# Fitting a minibinder to Haliotis fibrinogen-like protein 1

The binder covered a patch of strands and neighbouring loops on fibrinogen-like protein 1 from Haliotis. This surface offered exposed aromatic and aliphatic side chains, along with charges of both signs. All structures and binding effects described here were computed, not measured in a laboratory.

Target sequence: MAPTPFKVRCLMQSGGYTYIQQHVDGSTHFNRSWQKYKDGFGNLSKDFWLGNAKIGYITNGRDETLSFITKDMSSTSTRQRIYTFFILSQDGLYSMTYEGTWGHTIPDRSGGDCLDDLKGQPFSTFDHDNDDSTLNCAQKHQSGFWFKNCTPCNPNGVWSETPDGKRAGLPEEMFWIPVIGDNLLLSCTIYLKAI

Starting binder, 89 residues: GYEVQAFVRRDYPPPAPPKATQSGDTLTVTVTVKLRDEDGNFVPREYELDVPVDLDAPPGELAGEKALRLRDEQGNLVTVLVLVFARDD

Predicted structure:
């Protein structure tokens, strides 16, 4: 029996895109509990997280690509990193995996491969620590993510601005070390697209 | 120009780097995918597909994509995804 339809109204216009995250204006904070990351939070027309349960349902129901669209001060356009055949587990851990990844080979246009070291990791939040570290990575980075020990990227970090577009060096900042290094990650949007 | 990559879902070897030729707003892409024969051995198979591309895509952005749905000799569905990125010449 099919489950009751749930609302999936993140910018699903034209082309069949399902937006699972937007962190572009700081309108909500991402330092949220396991239950909030499971169910989703924020405003679908502003900053939000769709919900790990919904993402798991979608990615187990059909083959999807996942794209990170990022922005930093070193580029006037966005950067893109694609993960193919992306899936979250439905075993209560929301572990993520994928088959391949692609982004442009030119460094100033590439999104950088953040998930390489994290492939297979369960999701973690400050109150649900599944990482490989003796530290609670989600507490350290004030975000939910597929932490290992801990992460090269923090797209669910605390949204902020700095005068020069560089990080202040705080662990809770939004960052994306592959490619953009110590530049502040100014925004991130994540979407799924059916294959 | 364009960079082209091909991906196959899990349990299949990765495809060989694809070859492509452009005609207008279309790339004709040749992919080689290892598929199971009736004995379960992976055997290379070559396929050609036309991928529409966005001629206005800035360098580094996705310019086109297309999925190819195949069946191996054991009846398994195999999806091959082709991605095309605009290249800075």
């Amino acid at each position: 029996m099919a489950p009751t339809p749930f609302k999936v109204r993140c910018l699903m216009q034209s082309g069949g895109y399902t937006y699972i995250q937007q962190h572009v204006d700081g309108s909500t904070h991402f330092n949220r509990s396991w239950q909030k990351y499971k169910d989703g939070f924020g405003n679908l027309s502003k900053d939000f997280w769709l919900g790990n349960a919904k993402i798991g349902y979608i990615t187990n129901g059909r083959d999807e690509t996942l794209s990170f669209i990022t922005k930093d001060m070193s580029s006037t356009s966005t950067r893109q990193r694609i993960y193919t055949f992306f899936i979250l587990s439905q075993d209560g851990l929301y572990s993520m995996t994928y088959e391949g990844t692609w982004g442009h080979t030119i460094p100033d246009r590439s999104g950088g491969d953040c998930l390489d070291d994290l492939k297979g990791q369960p999701f973690s939040t400050f109150d649900h620590d599944n990482d490989d570290s003796t530290l609670n990575c989600a507490q350290k980075h004030q975000s939910g993510f597929w932490f290992k020990n801990c992460t090269p990227c923090n797209p669910n970090g605390v949204w902020s601005e700095t005068p020069d577009g560089k990080r202040a060096g705080l662990p809770e900042e939004m960052f994306w070390i592959p490619v953009i290094g110590d530049n502040l990650l100014l925004s991130c949007t994540i979407y799924l697209k059916a294959i | 120009g364009y960079e082209v990559q091909a991906f196959v879902r899990r349990d299949y070897p990765p495809p060989a780097p694809p070859k492509a030729t452009q005609s207008g707003d279309t790339l004709t892409v040749t992919v080689t995918v290892k598929l199971r024969d009736e004995d379960g051995n992976f055997v290379p198979r070559e396929y050609e597909l036309d991928v529409p591309v966005d001629l206005d895509a800035p360098p580094g952005e996705l310019a086109g994509e297309k999925a190819l749905r195949l069946r191996d000799e054991q009846g398994n569905l195999v999806t091959v995804l082709v991605l095309v990125f605009a290249r800075d010449d």

At the outset, the binder's first and sixth strands lay against target I82, T84, F85 and W102, while its fifth reached target K193 and I195. Each design was compared with the parent sequence, meaning the best one up to that point. Changes always refer to the binder, and target residues are identified as such.

## 1. L49→I, E65→D, F85→M

The L49→I, E65→D, F85→M variant had higher predicted affinity than the starting binder and became the parent sequence. On strand 6, flexible methionine kept the phenylalanine's contacts with target I82 and W102 and also reached G103 and H104. On strand 5, the shorter D65 retained the salt bridge to target K193 without packing against it. Position 49 made no lasting contact either way. Methionine's wider reach may have helped, but no change was tested alone.

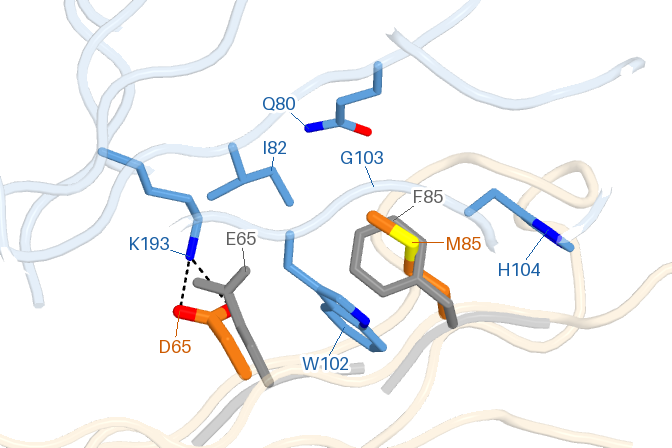
F85→M and E65→D near target I82, W102, G103, H104 and K193, with old side chains gray, new ones orange and target residues blue. Here and below, any dashes link polar atoms that lie close in one sampled model; the discussion ignores those that don't recur across predictions.

## 2. M85→Q, A86→S

With M85→Q and A86→S, the modelled interaction was weakened. Glutamine, similar in length to methionine but polar, touched only target W102, and position 86 lost its backbone hydrogen bond to target H104. The binder shifted, and its E3 and Q5 left target W102. The methionine site seemed to prefer a nonpolar side chain.

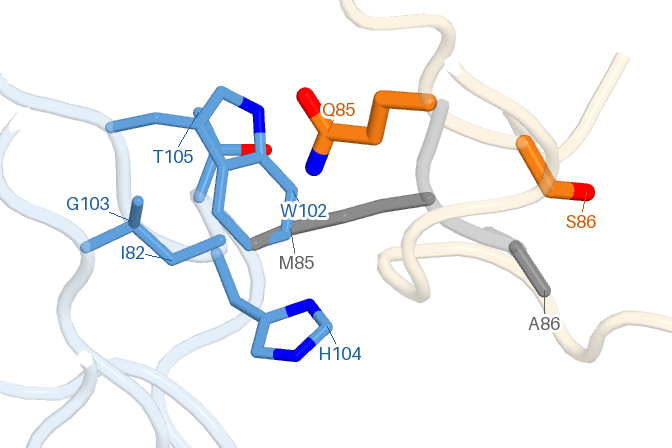
M85→Q and A86→S with target I82, W102, G103, H104 and T105.

## 3. E3→D, T79→V

The predicted effect of E3→D with T79→V was favorable for binding, and both were carried forward. On strand 1, D3 still lay against target W102 but gave up glutamate's contacts with T105. On strand 6, valine packed against target F85 as threonine had. Trading a hydroxyl for a methyl plausibly suited that aromatic neighbour, though either change could have supplied the gain.

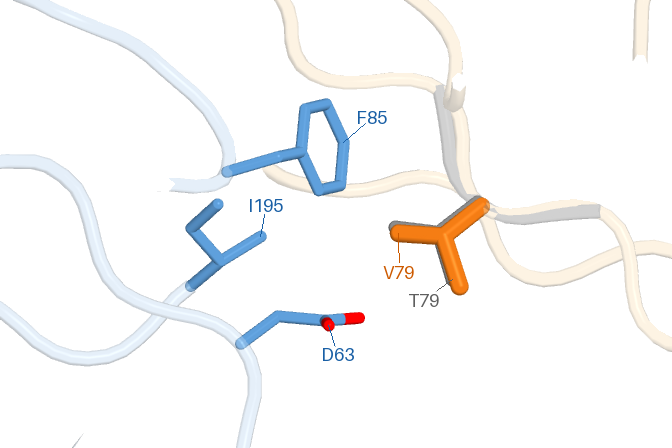
T79→V with target D63, F85 and I195.

## 4. R9→L, R10→E, A67→L

If R9→L, R10→E and A67→L were made, binding would be expected to suffer badly. No reliable bound arrangement emerged. In the parent sequence, the loop arginines R9 and R10 formed salt bridges with target D63 and E99 respectively, while A67 touched target I195. Removing both positive charges, and putting an acid where E99's partner had been, was a likely cause.

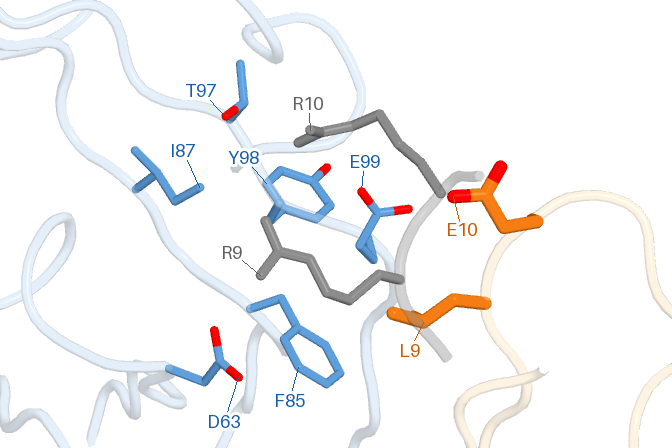
R9→L and R10→E with target D63, F85 and E99.

## 5. V4→E, R10→F, R69→I

Modelled engagement of the target by the V4→E, R10→F, R69→I variant waned sharply, and the binder could not be placed with confidence. V4 had only grazed target W102. Phenylalanine could not replace R10's charge pairing with target E99, nor could isoleucine replace R69's side-chain hydrogen bond to the backbone of target I195. Either loss may have mattered.

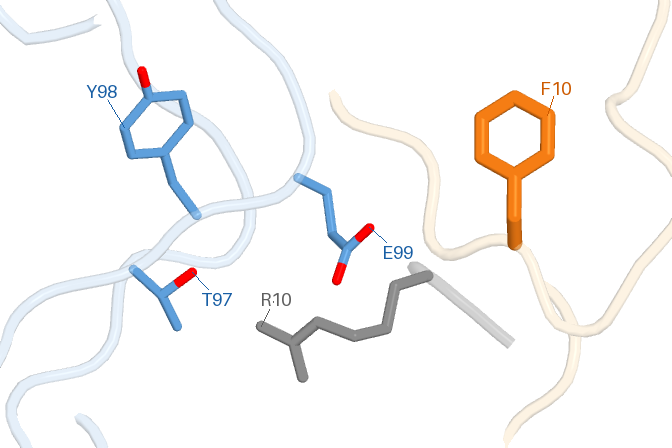
R10→F near target T97, Y98 and E99, with the variant laid onto the earlier design's pose.

## 6. R10→M, L62→P

Versus the parent sequence, the R10→M, L62→P variant was predicted to be the weaker binder. Methionine, long but uncharged, scarcely reached target E99. In another loop, L62 had packed against target I82 and made a backbone hydrogen bond to Q80. Proline, which has no backbone NH, kept neither interaction, so both changes offered plausible explanations.

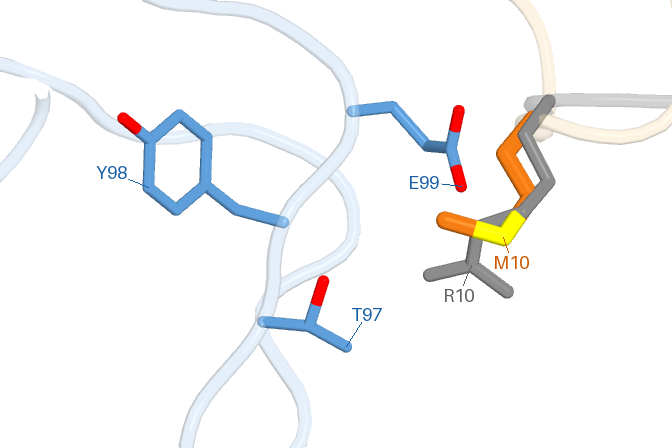
R10→M with target T97, Y98 and E99.

## 7. D11→N, P17→K

Predicted affinity was lower with D11→N and P17→K. Neither loop position held a steady contact with the target before or after. Elsewhere, binder E61 lost a hydrogen bond to target T78, but the contacts offered no direct explanation.

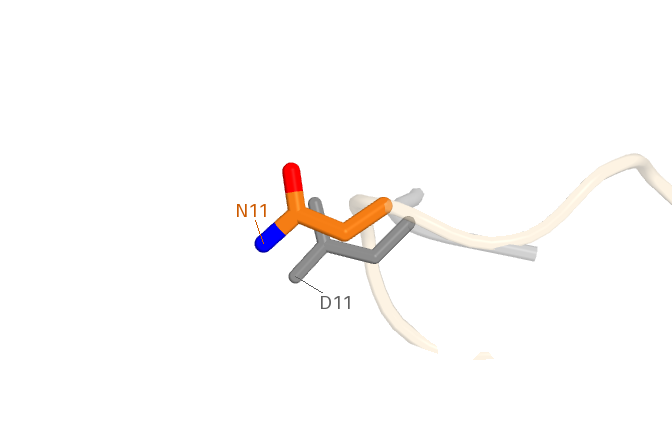
D11→N, with no target residue close enough to be drawn.

## 8. D65→H, M85→F

In the D65→H, M85→F variant, the computed interaction was greatly weakened, leaving no dependable pose. Histidine removed the negative charge facing target K193, and a rigid ring replaced the methionine lying along target W102, G103 and H104. Because the starting binder had docked with that phenylalanine, the lost salt bridge was the stronger suspect.

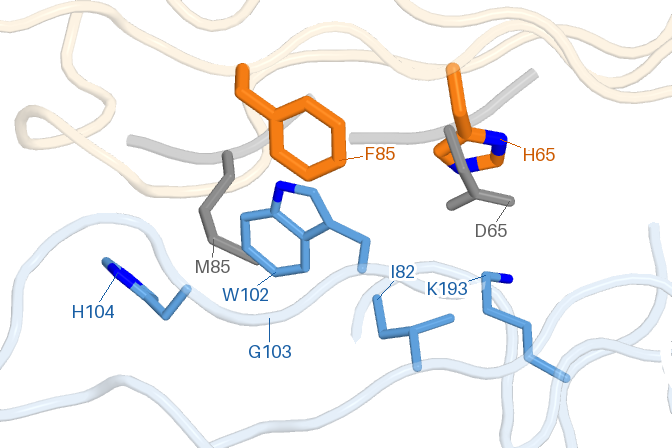
M85→F and D65→H with target I82, W102, G103, H104 and K193.

## 9. G60→N, L81→I, L83→V

Together, G60→N, L81→I and L83→V were roughly neutral for predicted binding and were not kept. In its loop, N60 gained packing and a hydrogen bond with target H104, which glycine had only brushed. On strand 6, I81 preserved contacts with target T84, F85 and I195, as V83 did with target I82 and W102. Both sites apparently tolerated another branched hydrophobic residue.

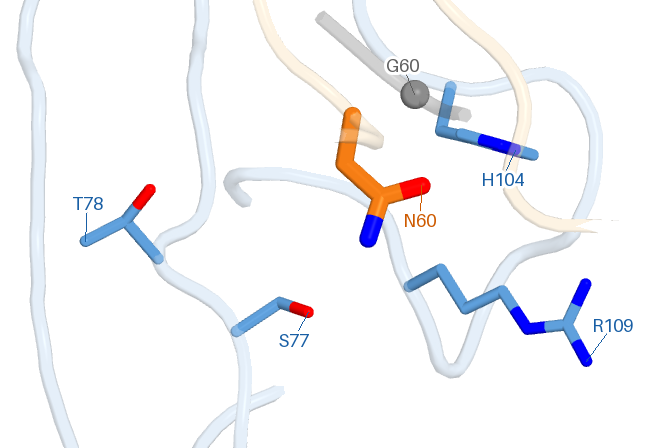
G60→N with target S77, T78, H104 and R109.

## 10. V4→I, R9→D

Making V4→I and R9→D would, by prediction, severely compromise binding. Position 4 remained marginal to target W102. D9 still touched target F85 but lost the salt bridge to D63, and neighbouring binder R10 lost its salt bridge and backbone hydrogen bond to target E99. An acid between these target acids probably unsettled the loop.

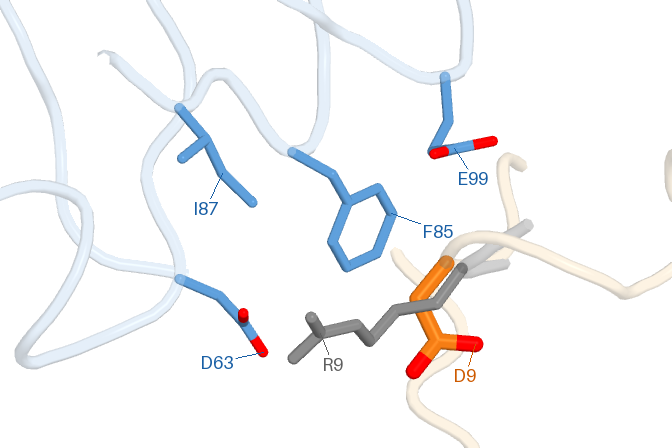
R9→D with target D63, F85, I87 and E99.

## 11. D3→E, D65→M

With D3→E and D65→M, predicted engagement fell steeply. Position 3 stayed against target W102. Methionine packed against target K193 and I195 but could not form aspartate's salt bridge. Nonpolar contact seemed a poor substitute for that charge pair, although E3 may have shared responsibility.

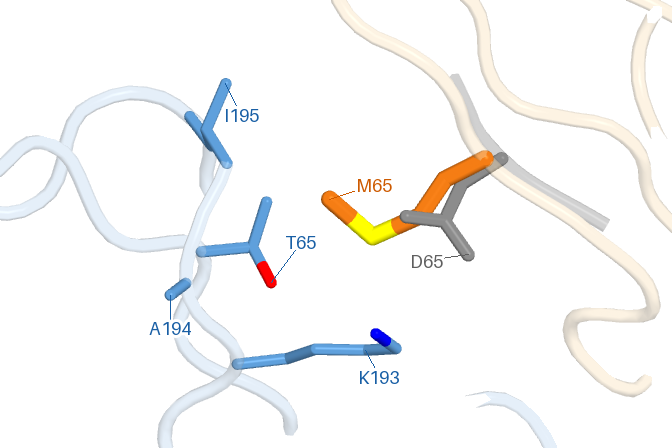
D65→M with target T65, K193, A194 and I195.

## 12. D3→E, V79→A

The D3→E, V79→A variant was modelled as a much weaker binder than the parent sequence. Alanine no longer reached target F85, E3 made no stable contact, and the binder shifted so that its F7 left target W102. Valine's bulk may have helped seat strand 6, but the recurring D3→E again clouded the interpretation.

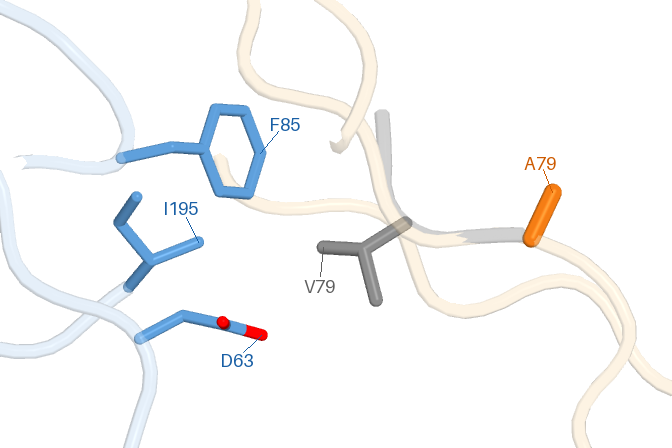
V79→A with target D63, F85 and I195.

## 13. P59→A, L62→Y, A67→L

The P59→A, L62→Y, A67→L variant had far lower computed affinity. Position 59 exchanged packing on target R109 for a backbone hydrogen bond to it. Tyrosine at 62 abandoned target Q80 and I82 for K193, suggesting that the ring did not fit leucine's site. L67 still touched target I195, but binder R69 lost its hydrogen bond there, perhaps through crowding.

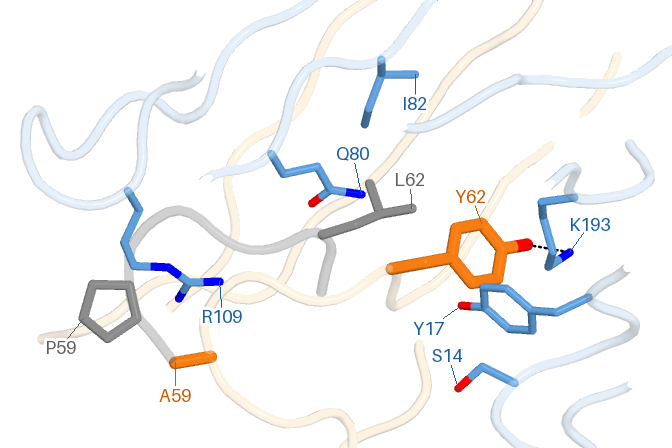
L62→Y and P59→A with target Q80, I82, R109 and K193.

## 14. V8→F, D65→E

In the V8→F, D65→E variant, the predicted interaction was much weakened. Loop position 8 only skimmed target F85 and E99 with either side chain. E65 kept the salt bridge to target K193 and added packing, while binder E61 lost its hydrogen bond to target T78. These contacts did not account for so large a drop.

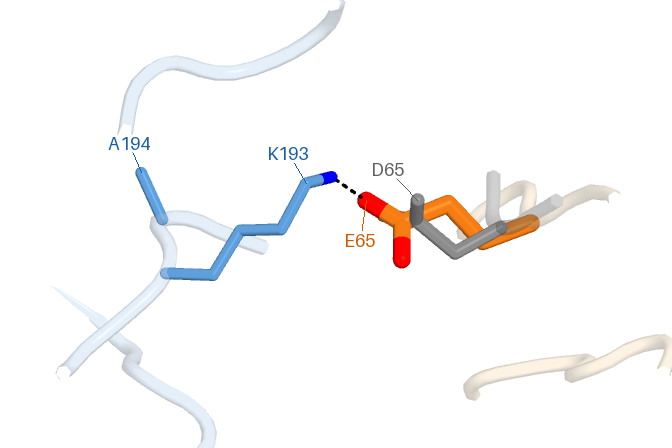
D65→E with target K193 and A194.

## 15. F7→L, R9→Y

The computed effect of F7→L with R9→Y was strongly unfavorable, and no trustworthy complex was obtained. On strand 1, F7 had spanned target T84, G100, T101 and W102, a flat stretch that leucine would probably cover less well. Tyrosine also lacked the charge R9 had offered target D63.

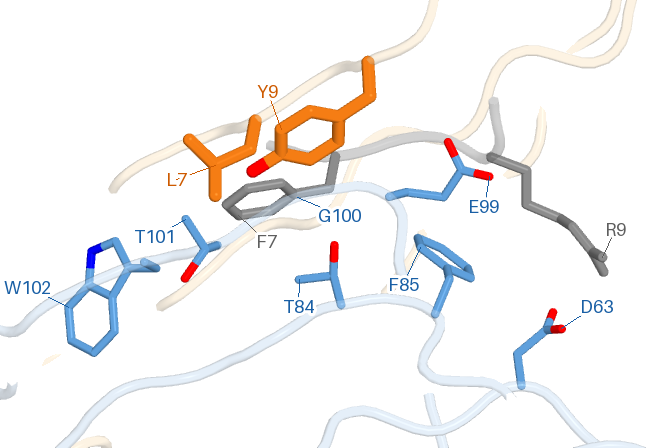
F7→L and R9→Y with target D63, T84, F85, G100, T101 and W102.

## 16. L77→E, A86→E

If L77→E and A86→E were made, binding would be expected to improve, and both entered the parent sequence. On strand 6, position 77 stayed clear of the target, while E86 made a backbone hydrogen bond to target H104, which alanine by then hardly touched. Since that bond did not use the new side chain, the reason for the gain remained uncertain.

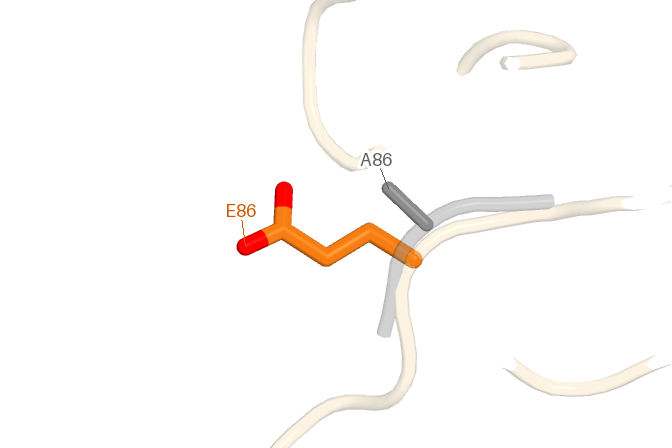
A86→E, with no target residue close enough to be drawn.

## 17. T21→V, E38→P

Modelled engagement by the T21→V, E38→P variant dropped sharply. Neither position 21, on strand 2, nor position 38, in a loop, had a lasting target contact in either form. Yet the binder shifted, its R10 lost the backbone hydrogen bond to target E99, and its E61 and L62 stopped packing on target Q80. An indirect effect on the binder's shape was possible.

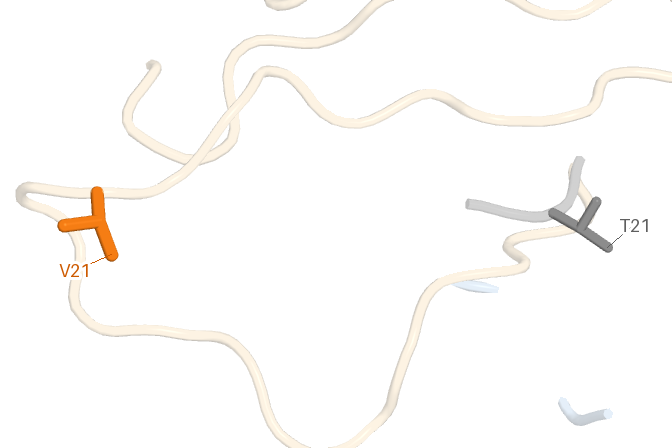
T21→V, with the old binder laid onto the new pose and no target residue close enough to be drawn.

## The best design and what the target favors

Design 16 was the best overall, combining E3→D, L49→I, E65→D, L77→E, T79→V, F85→M and A86→E. It had a confidently modelled interface and was predicted to bind far better than the starting binder.

Final sequence: GYDVQAFVRRDYPPPAPPKATQSGDTLTVTVTVKLRDEDGNFVPREYEIDVPVDLDAPPGELAGDKALRLRDEQGNEVVVLVLVMERDD

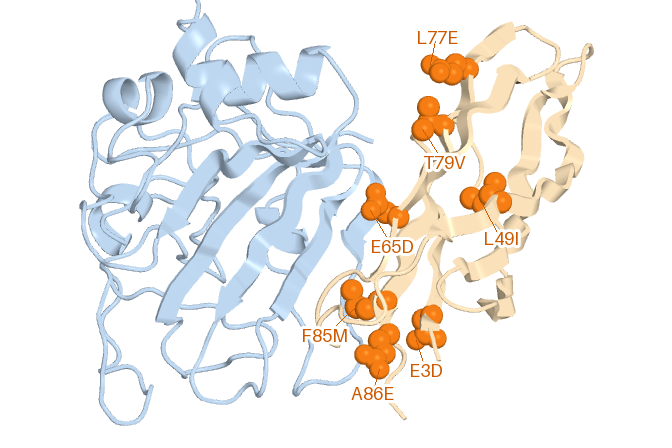
The whole final complex, with the target pale blue, the binder pale orange and side chains that differ from the start as orange spheres.

Because changes always came in groups, individual preferences remained inferences. The predictions favored a nonpolar centre: binder F7 across target T84 and G100 to W102, L62 against target Q80, I82 and W102, and M85 along target W102 to H104. Branched hydrophobic residues suited binder positions 79 and 81 against target F85, and 83 against target I82 and W102.

Around this centre, the predictions favored arginines at binder positions 9 and 10 facing target D63 and E99, and aspartate at 65 facing target K193. The best design also had aspartate at 3 beside target W102, alanine at 67 and arginine at 69 beside target I195, and hydrogen bonds from binder E61 to target T78 and from the backbone of binder E86 to target H104.

The predictions argued against replacing these arginines or aspartates, shrinking binder F7 or V79, enlarging A67, or putting glutamine at 85 or proline or tyrosine at 62. They also cautioned against assuming that positions away from the interface were free to change.